Designing a minibinder against a DUF222 domain protein

The target was a DUF222 domain-containing protein from Acidimicrobiia, and the sequence used may be just one domain of it.

Target sequence: MTSYEDLIAAAEHDYARGEFKRAHITFGEALACGGPANYCRRMRGICSRRVGEQRLQKAIDHPDHPAAFLNQAAKWLAKSEANLEAALEDASDGERGQIRLEQARTEETIARFVKMSGGDPERRLAAARSHRQEGLEPLPQP

The binder was a 73-residue minibinder with this starting sequence: MSFKDELDSLGKVLIDYVSDLDPDDKDDPIDEEDRKQLLSAAKILKENIEKTSLEPELDKAIDEFDDYLEKNR

Structure prediction before any mutation:
């Protein structure tokens, strides 16, 4: 059977091609096969945000009937939040910085969703700024 | 907006949404609210397909959606 290294390579190939839903699934398979949890979960968080962004664009493309695409966007953005939060559990200090930056990107995408849905995006934008500050904070060299 | 324009707009939504469905992905089922909305849309579009400018693509999308639902009851 396929090793998690092979699954990661396949998922990274799909990601590079913009096949974010496939990549998300395949990183999940790699995780189930014992792949590095923080990396696979971080990548699943990125992939699910990218799918959410695609669904937001489809809502923009169909302004008379956006609701189904907005529902899908919300679903995928929630997956992004969950995966990125889970990725922090075993992250090193360097990995935490990367994950915080991705959390900020997800919050910014959620802010776009909120604005498109008629809400006030400021709470999500403030969360994004907080994550970016935490993600860019330098660590002392040993 | 004319009735034909409304049907074409609704048809484009169905076509685009169905293009995202994967009948083999059992871990990401269609959202129940979306399923209801798309079933309603597919019924209206099927009954009025000759009034649309999307007839070939729409026939295909409706068939694909029916097939997806059968495989993912």
């Amino acid at each position: 059977m396929t090793s998690y290294e092979d699954l990661i390579a396949a998922a990274e190939h799909d990601y590079a091609r913009g096949e974010f839903k496939r990549a998300h699934i395949t990183f999940g398979e790699a995780l189930a096969c014992g792949g590095p949890a923080n990396y696979c979960r971080r990548m699943r968080g990125i992939c699910s945000r990218r799918v959410g962004e695609q669904r937001l664009q489809k809502a923009i493309d169909h302004p008379d009937h956006p609701a189904a695409f907005l529902n899908q966007a919300a679903k995928w953005l929630a997956k992004s939040e969950a995966n990125l939060e889970a990725a922090l559990e075993d992250a090193s200090d360097g990995e935490r910085g990367q994950i915080r930056l991705e959390q900020a990107r997800t919050e910014e995408t959620i802010a776009r969703f909120v604005k498109m849905s008629g809400g006030d995006p400021e709470r999500r934008l403030a969360a994004a700024r907080s994550h970016r500050q935490e993600g860019l904070e330098p660590l002392p060299q040993p | 907006m004319s009735f034909k324009d409304e049907l074409d707009s609704l048809g484009k939504v169905l076509i685009d949404y169905v293009s995202d469905l994967d009948p083999d992905d059992k871990d990401d089922p269609i959202d129940e609210e979306d399923r209801k909305q798309l079933l309603s849309a597919a019924k209206i579009l099927k009954e009025n397909i000759e009034k649309t400018s999307l007839e070939p693509e729409l026939d295909k999308a409706i068939d694909e959606f029916d097939d997806y639902l059968e495989k993912n009851r």

The site on the target was mostly helical and rich in positive charge. Its helices presented K21, I25, R55, K58, A68, F69, N71, Q72, K75, W76 and K79, while H62, D64 and H65 lay in a loop. Nothing here was measured: all structures and all effects on binding came from a model.

Each candidate carried one or more substitutions in the binder and was compared with the template, the best design up to that point. The first template was the starting design, which the model could not place on the target with confidence.

The first candidate carried D31Y, in a binder loop, and predicted binding went down. Neither version had a reliable placement, so no contacts could explain the drop.

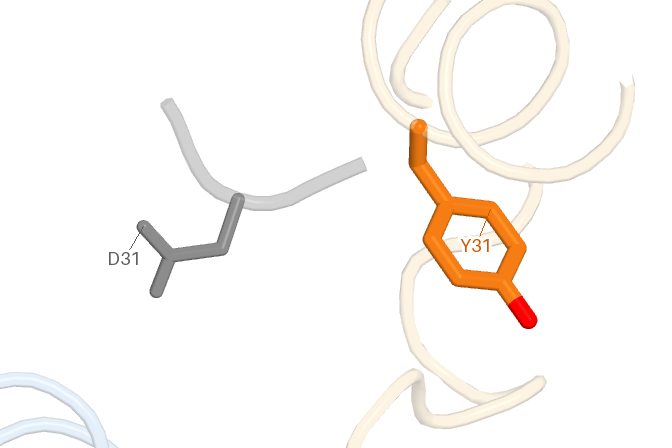
D31Y with the old binder laid onto the new pose and no target residue near enough to draw; close-ups show old side chains in gray, new ones in orange and target residues in blue. Throughout, dashed lines are the polar contacts of just the one model drawn; the text goes by what most predictions agree on, which may be fewer bonds.

The D34N variant, changed in helix 2, was predicted to be a worse binder than the template. It traded a carboxylate for a neutral amide, but with both complexes uncertain the cause remained unknown.

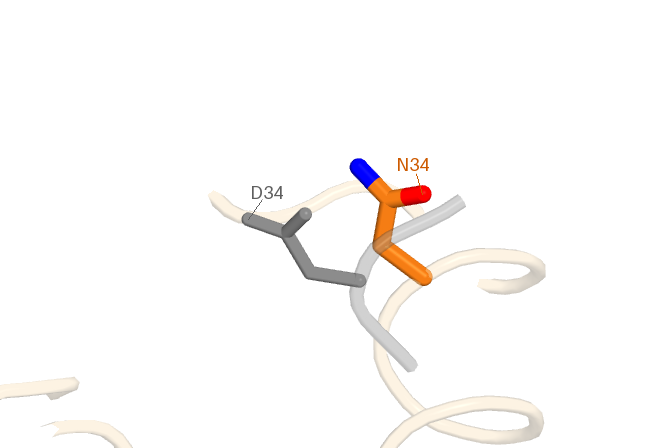
D34N with the old binder laid onto the new pose and no target residue near enough to draw.

Carrying Q37F, also in helix 2, the binder formed a far stronger predicted interaction. A well-defined complex appeared, with the new ring resting against the target's A68. Replacing a polar amide with a hydrophobic ring probably gave the helix an anchor on that small nonpolar side chain. This candidate became the template.

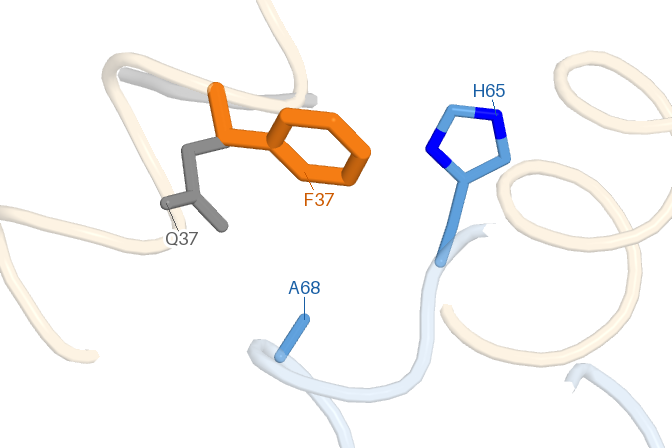
Q37F with target residues H65 and A68.

With D25E, P29R and D34L together, the modelled association deteriorated sharply, and the binder lost its defined position. In the template, loop residue D25 had formed a salt bridge with the target's K21, the backbone of loop residue P29 had hydrogen-bonded to the target's K75, and D34 had touched the target's A68 and hydrogen-bonded to its N71. Leucine cannot make that side-chain bond, and arginine brought positive charge toward a lysine, but the effects could not be separated.

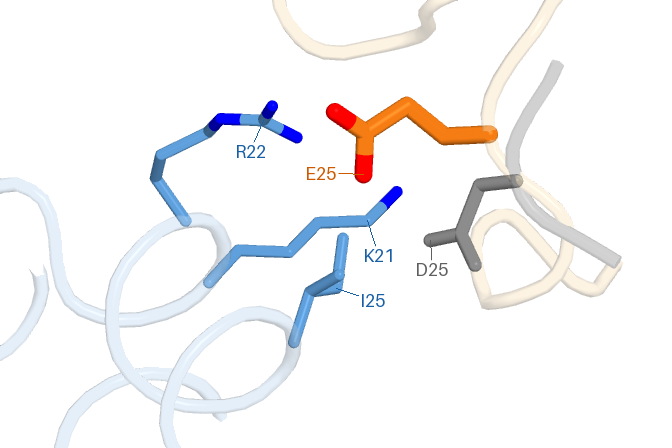
D25E with target residues K21, R22 and I25, the variant laid onto the earlier pose.

The next candidate combined Y17T, D22Y and D28W, and its predicted affinity worsened greatly, leaving no dependable placement. Y17, in helix 1, had lain against the target's A68, F69 and Q72. In the loop, D22 had only grazed the target's K21, whereas D28 had paired with its K21 and K75 and leaned on its W76. Losing either the tyrosine ring or those salt bridges could have been costly.

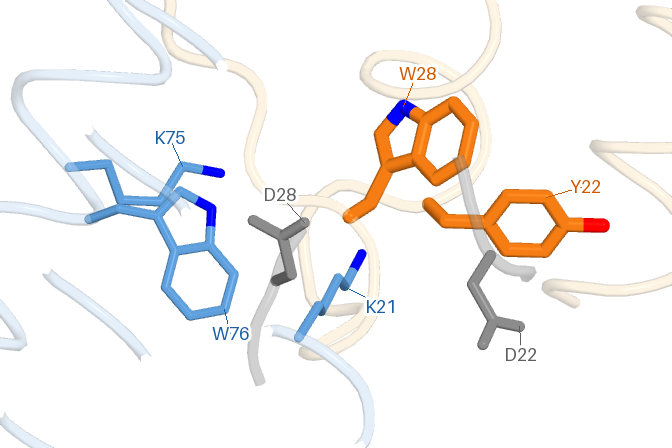
D28W and D22Y with target residues K21, K75 and W76, the variant laid onto the earlier pose.

E50G rendered the binder neither more nor less potent in the prediction. This helix 2 position had no lasting contact with the target as either residue, and the template was kept.

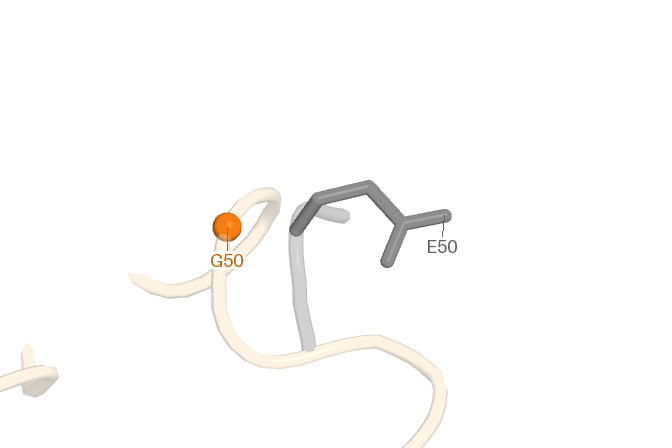
E50G, with no target residue near enough to draw.

For V13K, in helix 1, computed binding went far down. The valine had nestled against the target's H62, H65 and F69, and with lysine the complex became uncertain. A long, charged side chain probably fitted poorly among those rings.

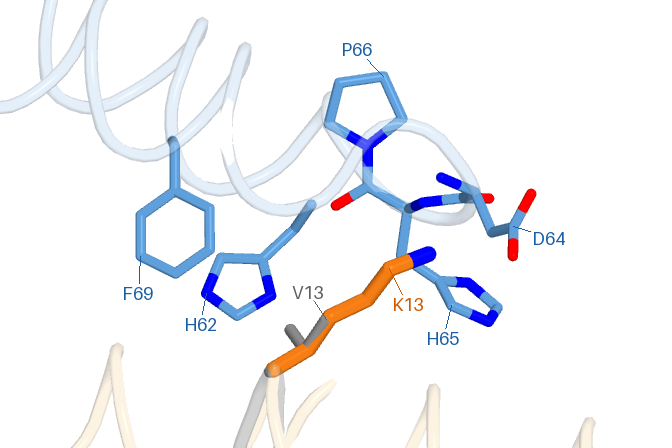
V13K with target residues H62, H65 and F69, the variant laid onto the earlier pose.

At the same position, the V13A variant was predicted to be a better binder than the template. Alanine still touched the target's H62 and H65, though no longer its F69. Elsewhere, the binder's E33 gained a hydrogen bond to the target's N71, while its D27 lost a backbone hydrogen bond to the target's K79. Together with the lysine result, this suggested a tight space where a small side chain let the helix settle. V13A joined Q37F in the template.

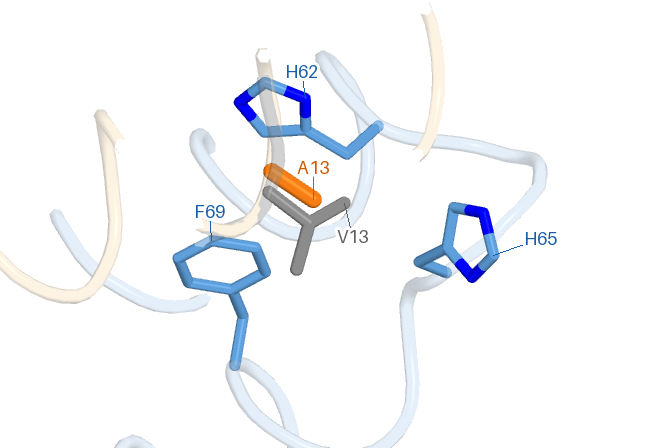
V13A with target residues H62, H65 and F69.

Carrying D31Y on this new template, the binder formed a far weaker predicted interaction and could no longer be placed reliably. The aspartate had only brushed the target's N71 and K75, so its contacts did little to explain so large a loss.

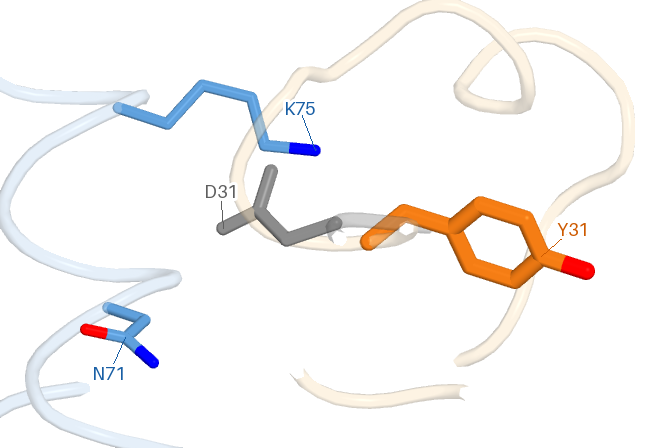
D31Y with target residues N71 and K75, the variant laid onto the earlier pose.

With Y17S, the modelled association deteriorated severely, and the position of the binder became doubtful. Serine is too short to cover the target's A68, F69 and Q72 as tyrosine had. This single substitution supported a need for the ring, consistent with the earlier candidate containing Y17T.

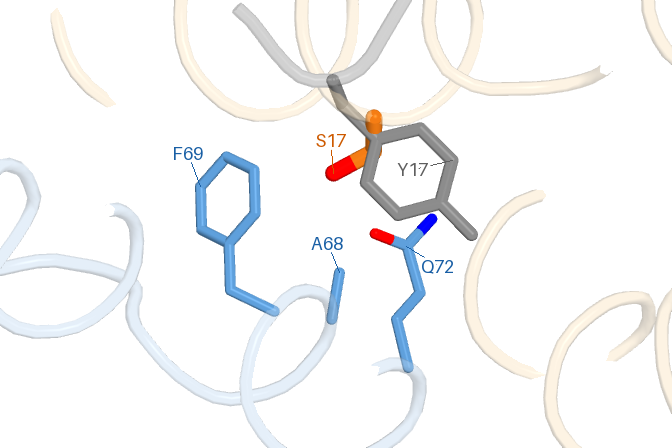
Y17S with target residues A68, F69 and Q72.

Another candidate brought together S9N, D27E and F37I, and predicted affinity fell steeply, with no clear complex remaining. S9, in helix 1, had hydrogen-bonded to the target's D64, loop residue D27 had skimmed its K79, and F37 had rested on its H65 and A68. Isoleucine may have been a poor stand-in for a flat ring, but that substitution was not tested alone.

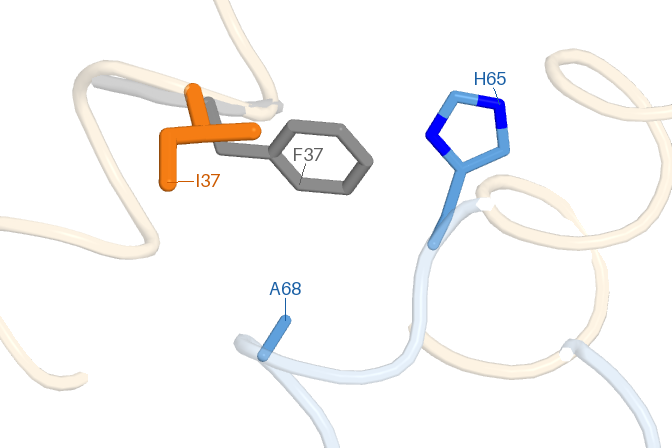
F37I with target residues H65 and A68, the variant laid onto the earlier pose.

D34R rendered the binder much less potent in the model, and its placement became unreliable. The aspartate had sat against the target's A68 and hydrogen-bonded to its N71. Arginine, long and oppositely charged, was unlikely to reproduce that close fit.

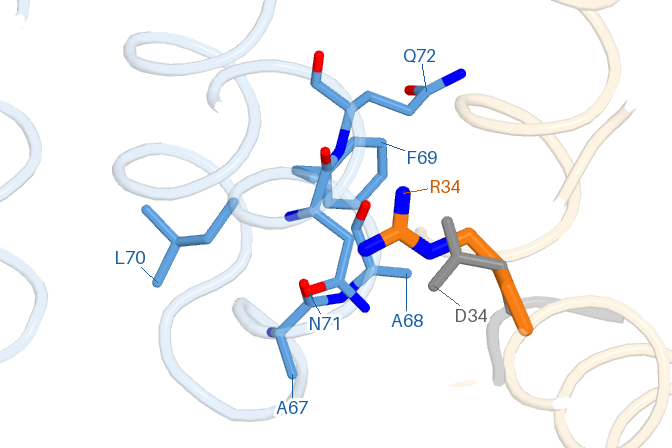
D34R with target residues A68, N71 and Q72, the variant laid onto the earlier pose.

For D16E, in helix 1, predicted binding dropped a long way. Glutamate kept the salt bridge with the target's K58 and the contacts with its H62 and F69, but lost the hydrogen bond to H62. The binder's A13 also lost touch with that histidine, and its E33 lost the bond to the target's N71. One extra methylene apparently disturbed the surrounding fit, even with the charge conserved.

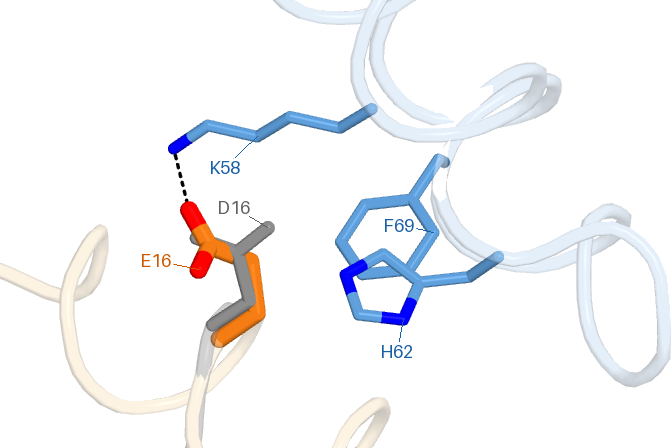
D16E with target residues K58, H62 and F69.

The variant with M1K, D31Y and E50G was predicted to be a better binder than the template. At the N-terminus, where methionine had made no lasting contact, lysine formed a salt bridge with the target's D64. Y31 lay against the target's N71, as the binder's D34 now did too, while position 50 still made no persistent contact. Since D31Y alone had hurt and E50G alone had been neutral, the new salt bridge was a plausible contributor, but M1K was never isolated. All three passed into the template.

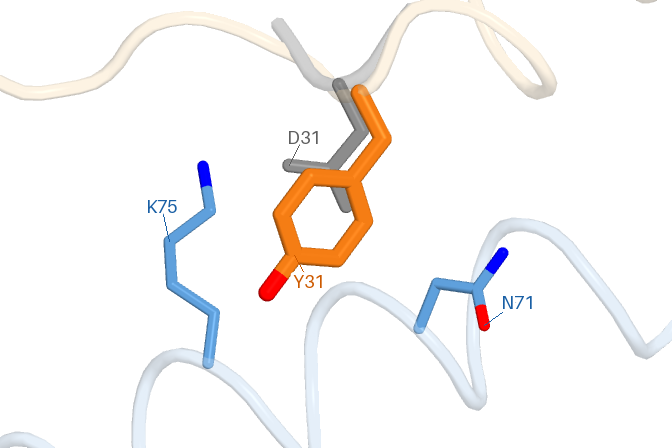
D31Y with target residues N71 and K75.

Carrying S19P, the binder formed a much weaker predicted interaction, with no trustworthy placement. The serine had made only marginal contact with the target's K58. Proline lacks a backbone NH, so it probably distorted helix 1 close to the binder's D16 and Y17.

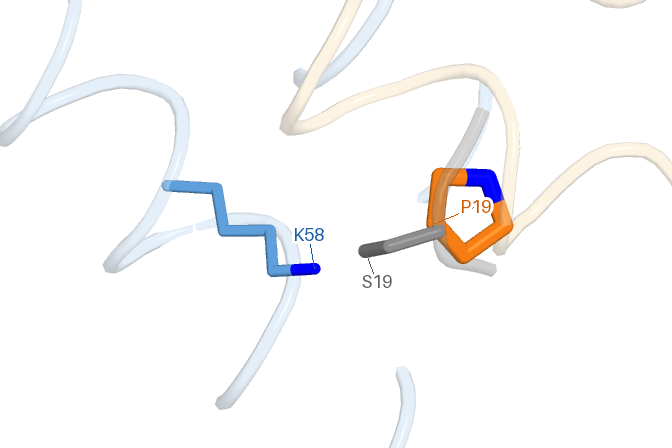
S19P with target residue K58, the variant laid onto the earlier pose.

With D27E, the modelled association seemed to hold. The faint contact with the target's K79 disappeared, and the binder's neighbouring D28 exchanged a salt bridge with the target's K21 for one with K79. The trade was apparently even, and the template stayed unchanged.

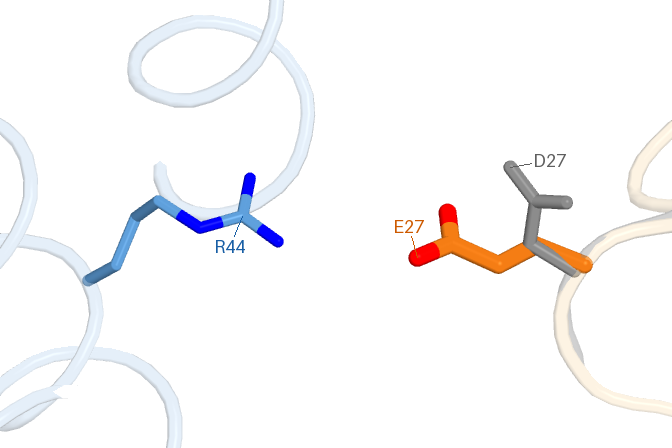
D27E with target residue R44.

D34S was tried next, and predicted affinity worsened greatly as the complex lost definition. Aspartate had contacted the target's A68 and N71 and hydrogen-bonded to the latter. Since asparagine, arginine and, in combination, leucine had also fared worse, the position seemed to need both the size and the charge of aspartate.

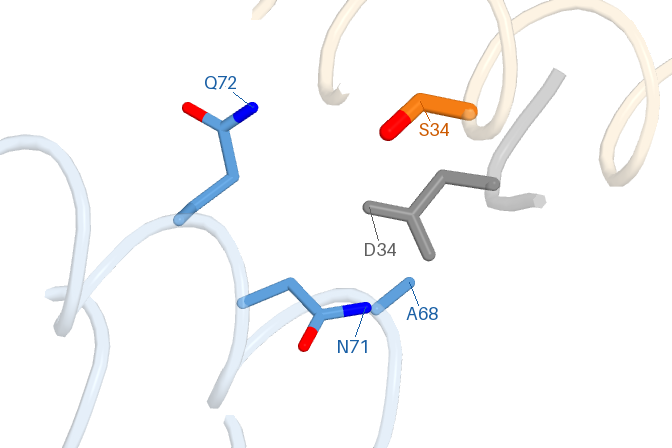
D34S with target residues A68, N71 and Q72, the variant laid onto the earlier pose.

The best design overall carried M1K, V13A, D31Y, Q37F and E50G. It had a confidently modelled interface and was predicted to bind far better than the start.

Final sequence: KSFKDELDSLGKALIDYVSDLDPDDKDDPIYEEDRKFLLSAAKILKENIGKTSLEPELDKAIDEFDDYLEKNR

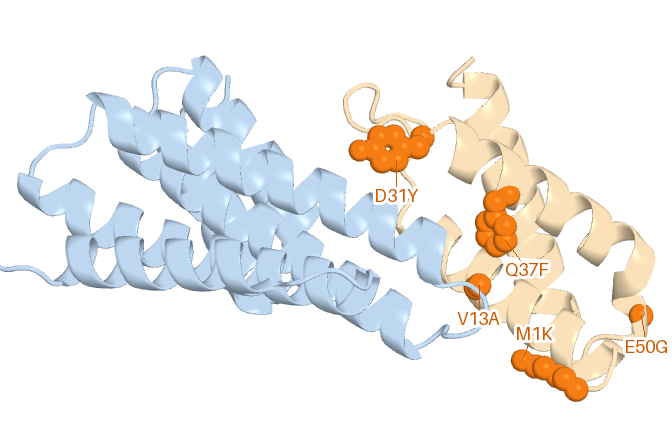
The final complex, with the target in pale blue, the binder in pale orange and the side chains that differ from the start as orange spheres.

The predictions favored a binder that covered the target's H62, H65, A68 and F69 with well-fitted side chains: a small alanine at 13, a tyrosine at 17 that also hydrogen-bonded to the target's Q72, and a phenylalanine at 37, with the binder's L10 adding contact on H65. They favored aspartate specifically at 16, against the target's K58 and H62, and at 34, against its N71, which the binder's Y31 and E33 also met.

Around this centre, the modelled charges were complementary, although these pairings were not tested singly. The binder's D20 faced the target's R55 and K58, its D25 and D28 faced K21, D28 and the P29 backbone met K75, and its K1 and S9 met D64. Positions 27 and 50 tolerated the substitutions tried. The predictions argued against a long charged residue at 13, a small one at 17, proline at 19, tyrosine at 31 on its own, and replacing the aspartate at 16 or 34, even with a close relative.